# Editing a helical minibinder against a Methanothrix protein

A tryptophan, with its broad indole ring, sits on a helix beside the strands and loops that help form this binding site. It belongs to the target, a polymerase nucleotidyl transferase domain-containing protein from Methanothrix.

Target sequence: MQFLAEPSWKKRVLGVLLYGSWARGDAGPDSDIDLCLVAPVAEDRAGLWREFVSHLRSEKYDLRIFEILPLYIKMAVIEEGSVLWSRDILELYEYFYPFRREWDDQKHRHTLSAGEVKELISAARRTRAGGGP

Starting binder, 65 residues: MTEAERNIDRVVRAFRRRADNGSLSPEDRRKFAESARAFLATLRLIGPPDSPFARRQRALVERLA

In silico complex, binder last:
Amino acid sequence: MQFLAEPSWKKRVLGVLLYGSWARGDAGPDSDIDLCLVAPVAEDRAGLWREFVSHLRSEKYDLRIFEILPLYIKMAVIEEGSVLWSRDILELYEYFYPFRREWDDQKHRHTLSAGEVKELISAARRTRAGGGP
Amino acid sequence: MTEAERNIDRVVRAFRRRADNGSLSPEDRRKFAESARAFLATLRLIGPPDSPFARRQRALVERLA
Repeated sequence: MQFLAEPSWKKRVLGVLLYGSWARGDAGPDSDIDLCLVAPVAEDRAGLWREFVSHLRSEKYDLRIFEILPLYIKMAVIEEGSVLWSRDILELYEYFYPFRREWDDQKHRHTLSAGEVKELISAARRTRAGGGP
Repeated sequence: MTEAERNIDRVVRAFRRRADNGSLSPEDRRKFAESARAFLATLRLIGPPDSPFARRQRALVERLA
């Protein structure tokens, strides 16, 4: 039975994505299956996480909640991820858009090289953790 | 076909291709097959379990056993 179709789940979960090595196509035999739940309005995300994990019944999964991820991981989910389920695909992409815009603004401010992008990501992590401008 | 169905089809076929790779050791093939079965179990929970699409995905993975 598909439990995500139930009203209580549809209210809390906007999407489920595969990301990481399986989504990129470079998974090895010991790679975890990386799943991400997108739950913008869930009030008890830890409870939601526990309930979803209980349905999986496998140690092969690494389940993350999108909203608590640092921005660079959120962007990995957005850009590299594969949508497996969504209550509304357009709503999901509209929800992702502000994160994509913020990330693009950071990357394009200075016409960056790969090394400069890496440093910008590190700086963004420090800024978010420190609460600064 | 929905975008989610296209993504699922692509991912299931990638799991299957990795598991069917004849250059892998028997143990690595078993590990990939276990991952494919775990992924299929997840699809039964998040997708329609009895659709023609879902039945095709199950068939693709079950041939690995």

That tryptophan is Trp22, and the binder lays its first two helices across the surrounding surface. All structures and outcomes here are computed, and none is measured. Each step edits the incumbent, the best design so far.

## Step 1: F15L

Q: What happens when Phe15, on binder helix 1, becomes leucine?

A: The design ranks about the same, and Phe15 stays. Leucine rests against the target's Trp22 as phenylalanine does, suggesting that this contact does not require an aromatic ring.

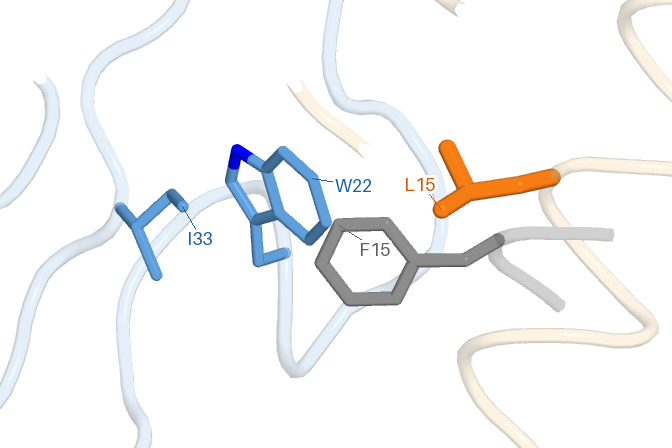
F15L beside target Trp22 and Ile33, with the old side chain gray, the new one orange and target residues blue. Dashes in these pictures mark polar contacts in a single prediction; the text follows the consensus of the predictions, so the two can differ.

## Step 2: F39I

Q: How does isoleucine fare in place of Phe39, on binder helix 2?

A: It brings a large predicted loss and is dropped. Phe39 packs against target Ile33 and Leu84, and its backbone hydrogen-bonds to Tyr61. Isoleucine keeps Ile33 and reaches Trp22 but loses the other contacts, perhaps because its short, branched shape cannot span the same surface.

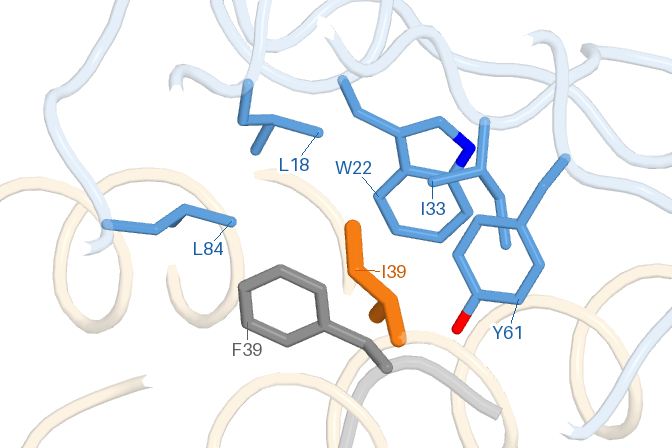
F39I among target Trp22, Ile33, Tyr61 and Leu84.

## Step 3: S35M

Q: Suppose Ser35, on binder helix 2, becomes methionine. What follows?

A: The modelled interaction gets much weaker, so serine stays. Methionine trades serine's hydrogen bond to target Lys60 for added packing against Trp22, Pro29 and Ser31. Meanwhile, binder Ala38 and Phe39 lose contacts with target Tyr61, as though the bulk displaces the helix.

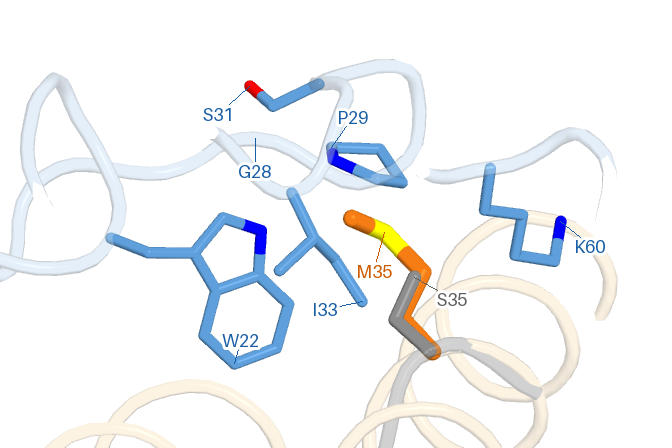
S35M with target Trp22, Pro29, Ser31 and Lys60.

## Step 4: F32L

Q: What does leucine do in place of Phe32, on binder helix 2?

A: Predicted binding is essentially unchanged, and the incumbent stands. Leucine gives up target Gly28 but still covers Trp22 and Pro29, whose rings seem content with either nonpolar partner.

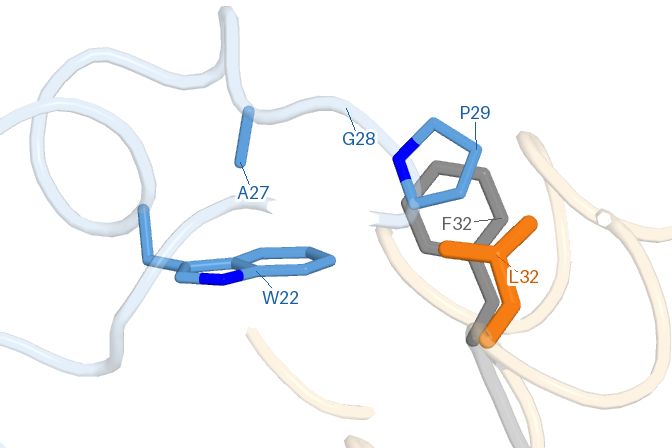
F32L near target Trp22, Gly28 and Pro29.

## Step 5: F32Y

Q: And if the same Phe32 becomes tyrosine?

A: This is a better predicted binder and becomes the incumbent. Tyrosine keeps the ring's contacts with target Trp22, Gly28 and Pro29. Elsewhere, binder Arg18 settles against Trp22, while binder Phe39 loses its backbone bond to target Tyr61. The added hydroxyl shows no hydrogen bond to the target, so the cause of the gain is unclear.

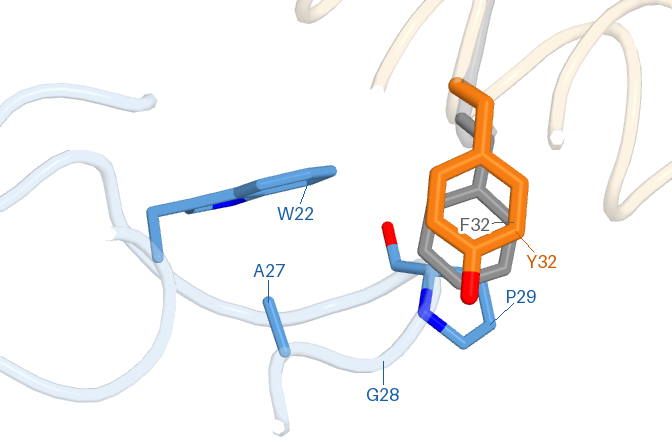
F32Y near target Trp22, Gly28 and Pro29.

## Step 6: T42L

Q: What comes of replacing Thr42, on binder helix 2, with leucine?

A: The result is a predicted gain, and the edit is carried forward. Threonine hydrogen-bonds to target Tyr61, whereas leucine nestles among Leu35, Phe52 and Tyr61. The backbone bond from binder Phe39 also returns. Covering this hydrophobic patch is probably worth more than threonine's polar contact.

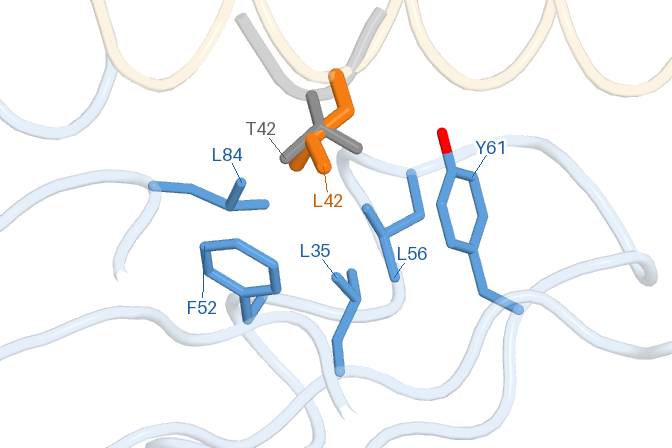
T42L among target Leu35, Phe52, Leu56 and Tyr61.

## Step 7: V11A

Q: How does the design respond when Val11, on binder helix 1, becomes alanine?

A: It ranks far worse, so valine stays. Valine reaches target Leu18, while alanine only grazes Trp22. Binder Phe39 picks up Leu18, but binder Ala4 and Arg10 lose their contacts with target Leu84 and Ser82. Valine's bulk may help seat the helix against the strands.

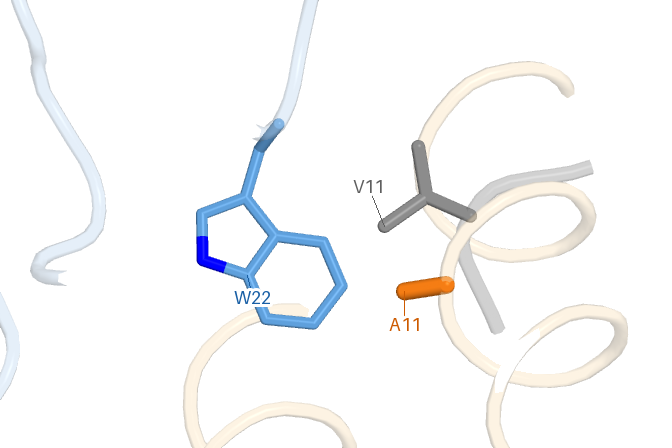
V11A beside target Trp22, with the old binder superimposed on the new pose.

## Step 8: N7D

Q: What if Asn7, on binder helix 1, becomes aspartate?

A: By the model, the design is much less likely to bind, and the edit is dropped. Contact with target Ser82 survives, but the hydrogen bond to the Val83 backbone disappears. A likely reason is that asparagine's amide can donate to a backbone carbonyl, which a charged carboxylate cannot.

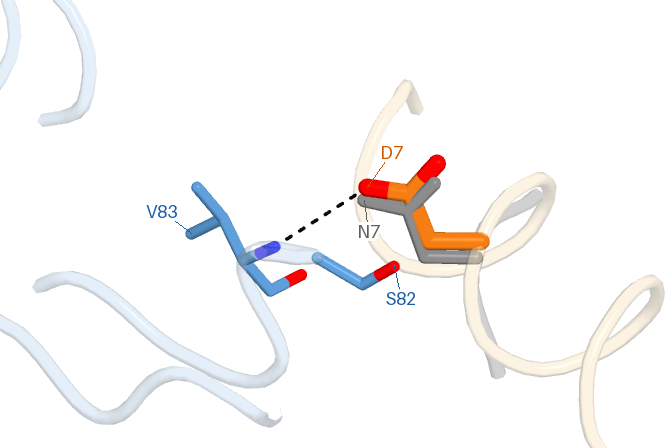
N7D beside target Ser82 and Val83.

## Step 9: F39D

Q: What does aspartate do in place of the binder's Phe39?

A: It makes a far poorer predicted binder and is discarded. The model finds no reliable placement for this variant, so its contacts cannot be described. Presumably a charge is poorly suited to the nonpolar surface of target Ile33 and Leu84, which the ring covers.

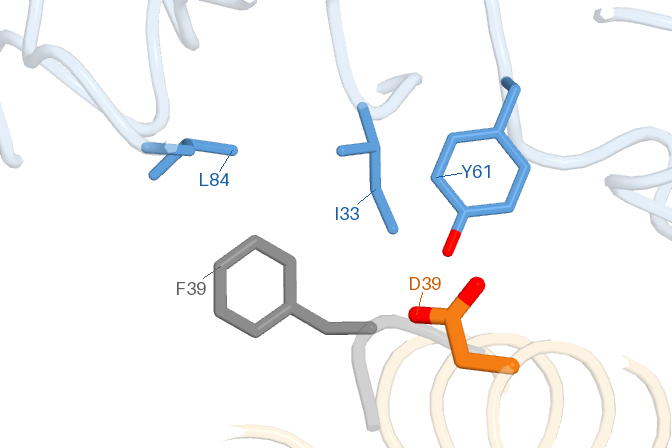
F39D overlaid on the earlier design's pose, with target Ile33, Tyr61 and Leu84.

## Step 10: D28Q

Q: How does glutamine compare with Asp28, on binder helix 2?

A: The two rank roughly level, and aspartate remains. Both lean on target Pro29, a contact that apparently has no need of a negative charge.

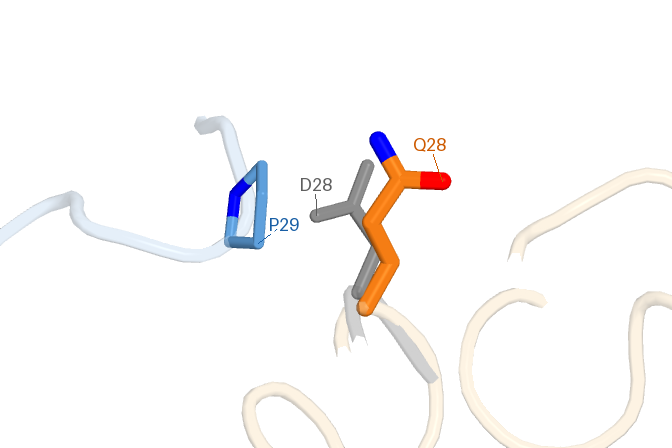
D28Q beside target Pro29.

## Step 11: A4V

Q: What happens when Ala4, on binder helix 1, becomes valine?

A: The modelled interaction gets weaker, so alanine stays. Valine adds target Val83 to the existing Leu84 contact, and binder Arg18 and Ile46 gain contacts too. However, binder Ser35, Phe39 and Leu42 lose contacts with target Lys60, Tyr61 and Phe52, respectively. Extra bulk here may shift the whole binder.

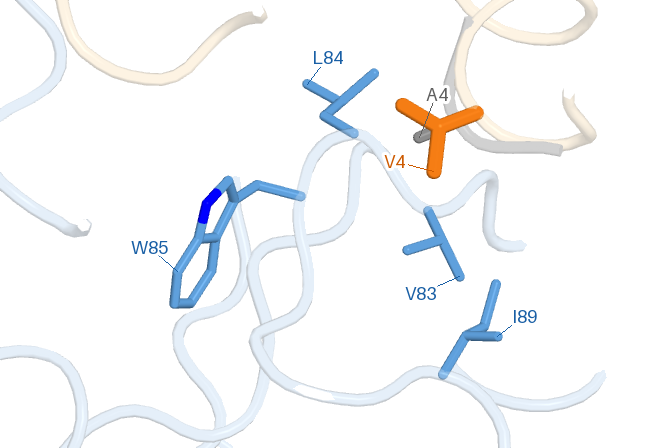
A4V with target Val83, Leu84, Trp85 and Ile89.

## Step 12: R10N

Q: Where does the design rank with asparagine replacing Arg10, on binder helix 1?

A: It ranks worse, and arginine is retained. Arginine hydrogen-bonds to target Ser82, while asparagine makes no lasting contact. It is probably too short to cross the gap.

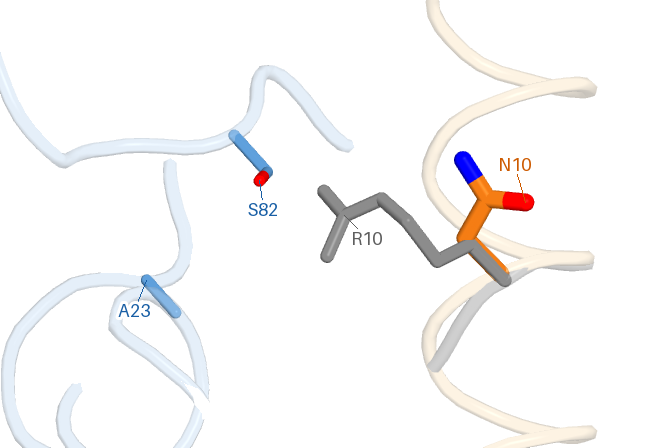
R10N near target Ala23 and Ser82.

## Step 13: S35G

Q: What follows when the binder's Ser35 becomes glycine?

A: The modelled interaction gets stronger, making this the incumbent. Serine packs against target Lys60 and hydrogen-bonds to it, whereas glycine merely brushes Ile33 and Lys60. The contacts alone do not explain the gain. Together with the methionine result, it suggests a tight spot where less bulk lets the helix sit better.

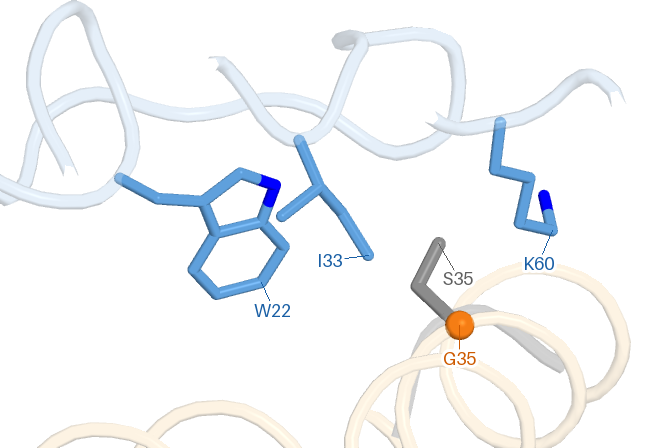
S35G with target Trp22, Ile33 and Lys60.

## Step 14: D9E

Q: What is the effect of glutamate in place of Asp9, on binder helix 1?

A: There is a predicted loss, so aspartate stays. Neither residue touches the target consistently. Binder Ile8 and Leu42 lose target Leu84 and Leu56, and binder Ile46 swaps target Trp9 for Leu4. How the edit would cause these shifts is unclear.

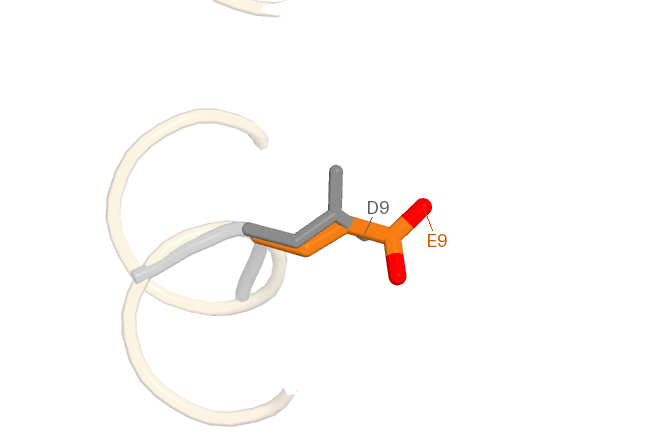
D9E on the binder, with no target residue close enough to draw.

## Step 15: E34A

Q: Suppose Glu34, on binder helix 2, becomes alanine. How does it fare?

A: The prediction hardly moves, and the incumbent is kept. Either residue only skims target Lys60, so the glutamate's charge seems to contribute little despite the nearby lysine.

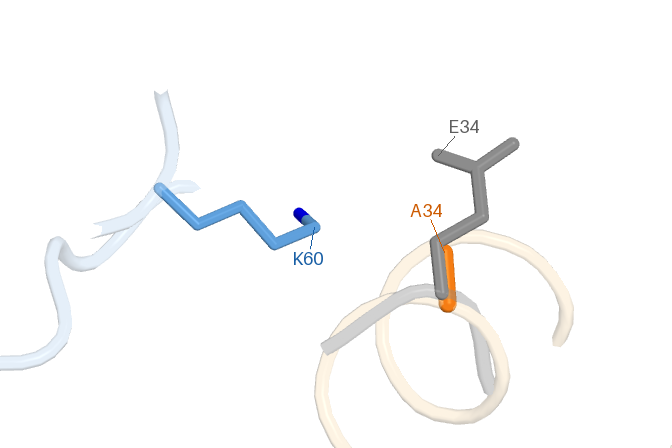
E34A beside target Lys60.

## Step 16: R18P

Q: What does proline do in place of Arg18, on binder helix 1?

A: The design is a poorer predicted binder and is set aside. Arginine lies against target Trp22 and hydrogen-bonds to the Gly25 backbone. Proline does neither, although binder Ala14 now meets Trp22. Lacking a backbone NH, proline may also disturb the helix.

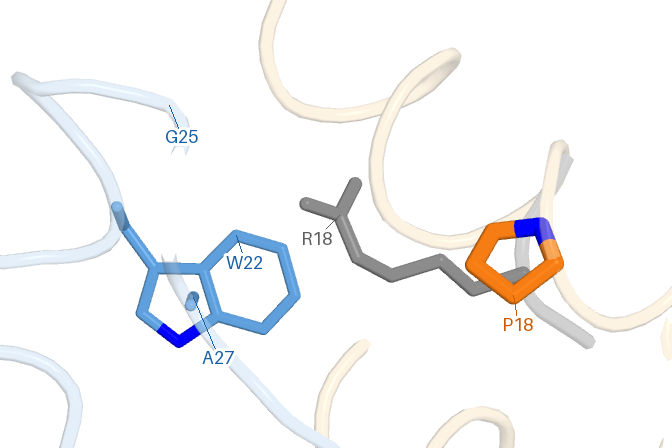
R18P near target Trp22, Gly25 and Ala27.

## Step 17: K31R

Q: How does arginine compare with Lys31, on binder helix 2?

A: The design is about as likely to bind, by the model, and lysine stays. Both residues pack against target Pro29 and Asp30 and form a salt bridge with Asp30. Either long, positive side chain appears to serve.

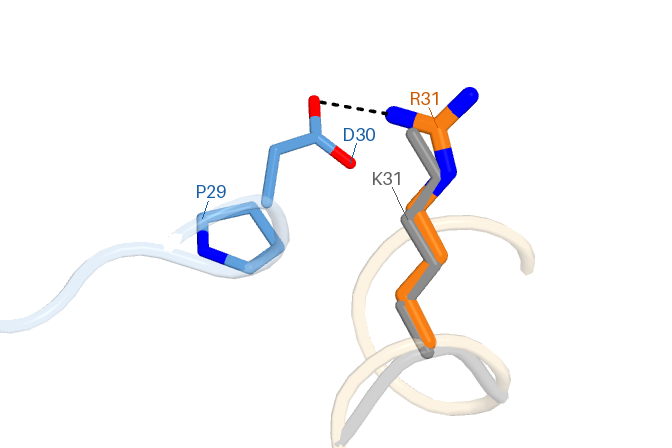
K31R beside target Pro29 and Asp30.

## Step 18: E3W

Q: What if Glu3, on binder helix 1, becomes tryptophan?

A: The predicted loss is large, and glutamate stays. Tryptophan gives up the hydrogen bond to target Tyr93 and spreads over Val83, Trp85, Ser86 and Ile89. Binder Leu45 gains backbone bonds to target Phe3 and Leu4, but binder Ala4 and Ile8 leave target Leu84, and binder Leu42 leaves target Leu56. Accommodating the indole may pull the existing packing apart.

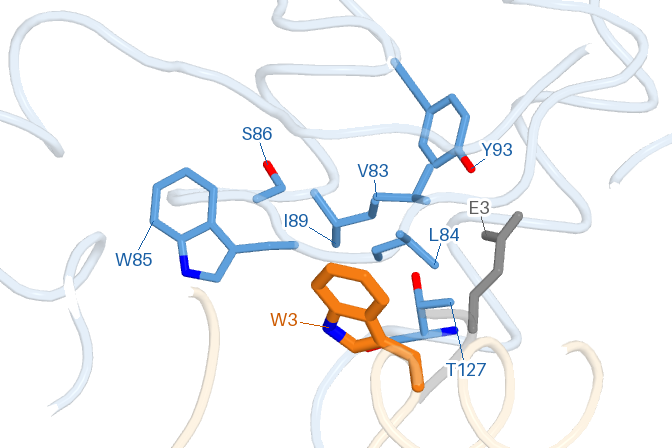
E3W among target Val83, Trp85, Ser86, Ile89 and Tyr93.

## The design with F32Y, T42L and S35G

The best design overall carries these three edits. It ranks far better than the start, and its interface is predicted with confidence.

Final binder: MTEAERNIDRVVRAFRRRADNGSLSPEDRRKYAEGARAFLALLRLIGPPDSPFARRQRALVERLA

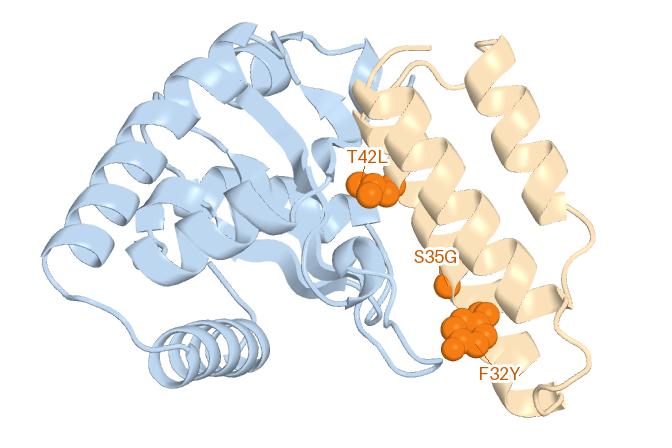
The final complex, with the target pale blue, the binder pale orange and the side chains changed by F32Y, T42L and S35G as orange spheres.

## What this target wants

On binder helix 2, the predictions favor substantial hydrophobic side chains: Phe39 against target Ile33 and Leu84, and Leu42 against target Leu35, Leu56 and Tyr61. Beside target Trp22, they prefer tyrosine at binder position 32 and accept phenylalanine or leucine at 15. Binder position 35 does best as glycine, while 31 can offer either lysine or arginine to target Asp30.

On binder helix 1, they favor a small Ala4 against target Leu84 and the fuller Val11 against target Leu18. The polar positions appear to need suitable reach and hydrogen-bonding groups: binder Glu3, Asn7, Arg10 and Arg18 pair respectively with target Tyr93, the Val83 backbone, Ser82 and the Gly25 backbone.

The predictions disfavor added bulk at binder positions 3, 4 and 35, shorter side chains at 10, 11 and 39, aspartate at 7 or 39, proline at 18 and, for unclear reasons, glutamate at 9. A side chain that touches more of the target can still weaken predicted binding, so judge each edit by what happens across the whole interface.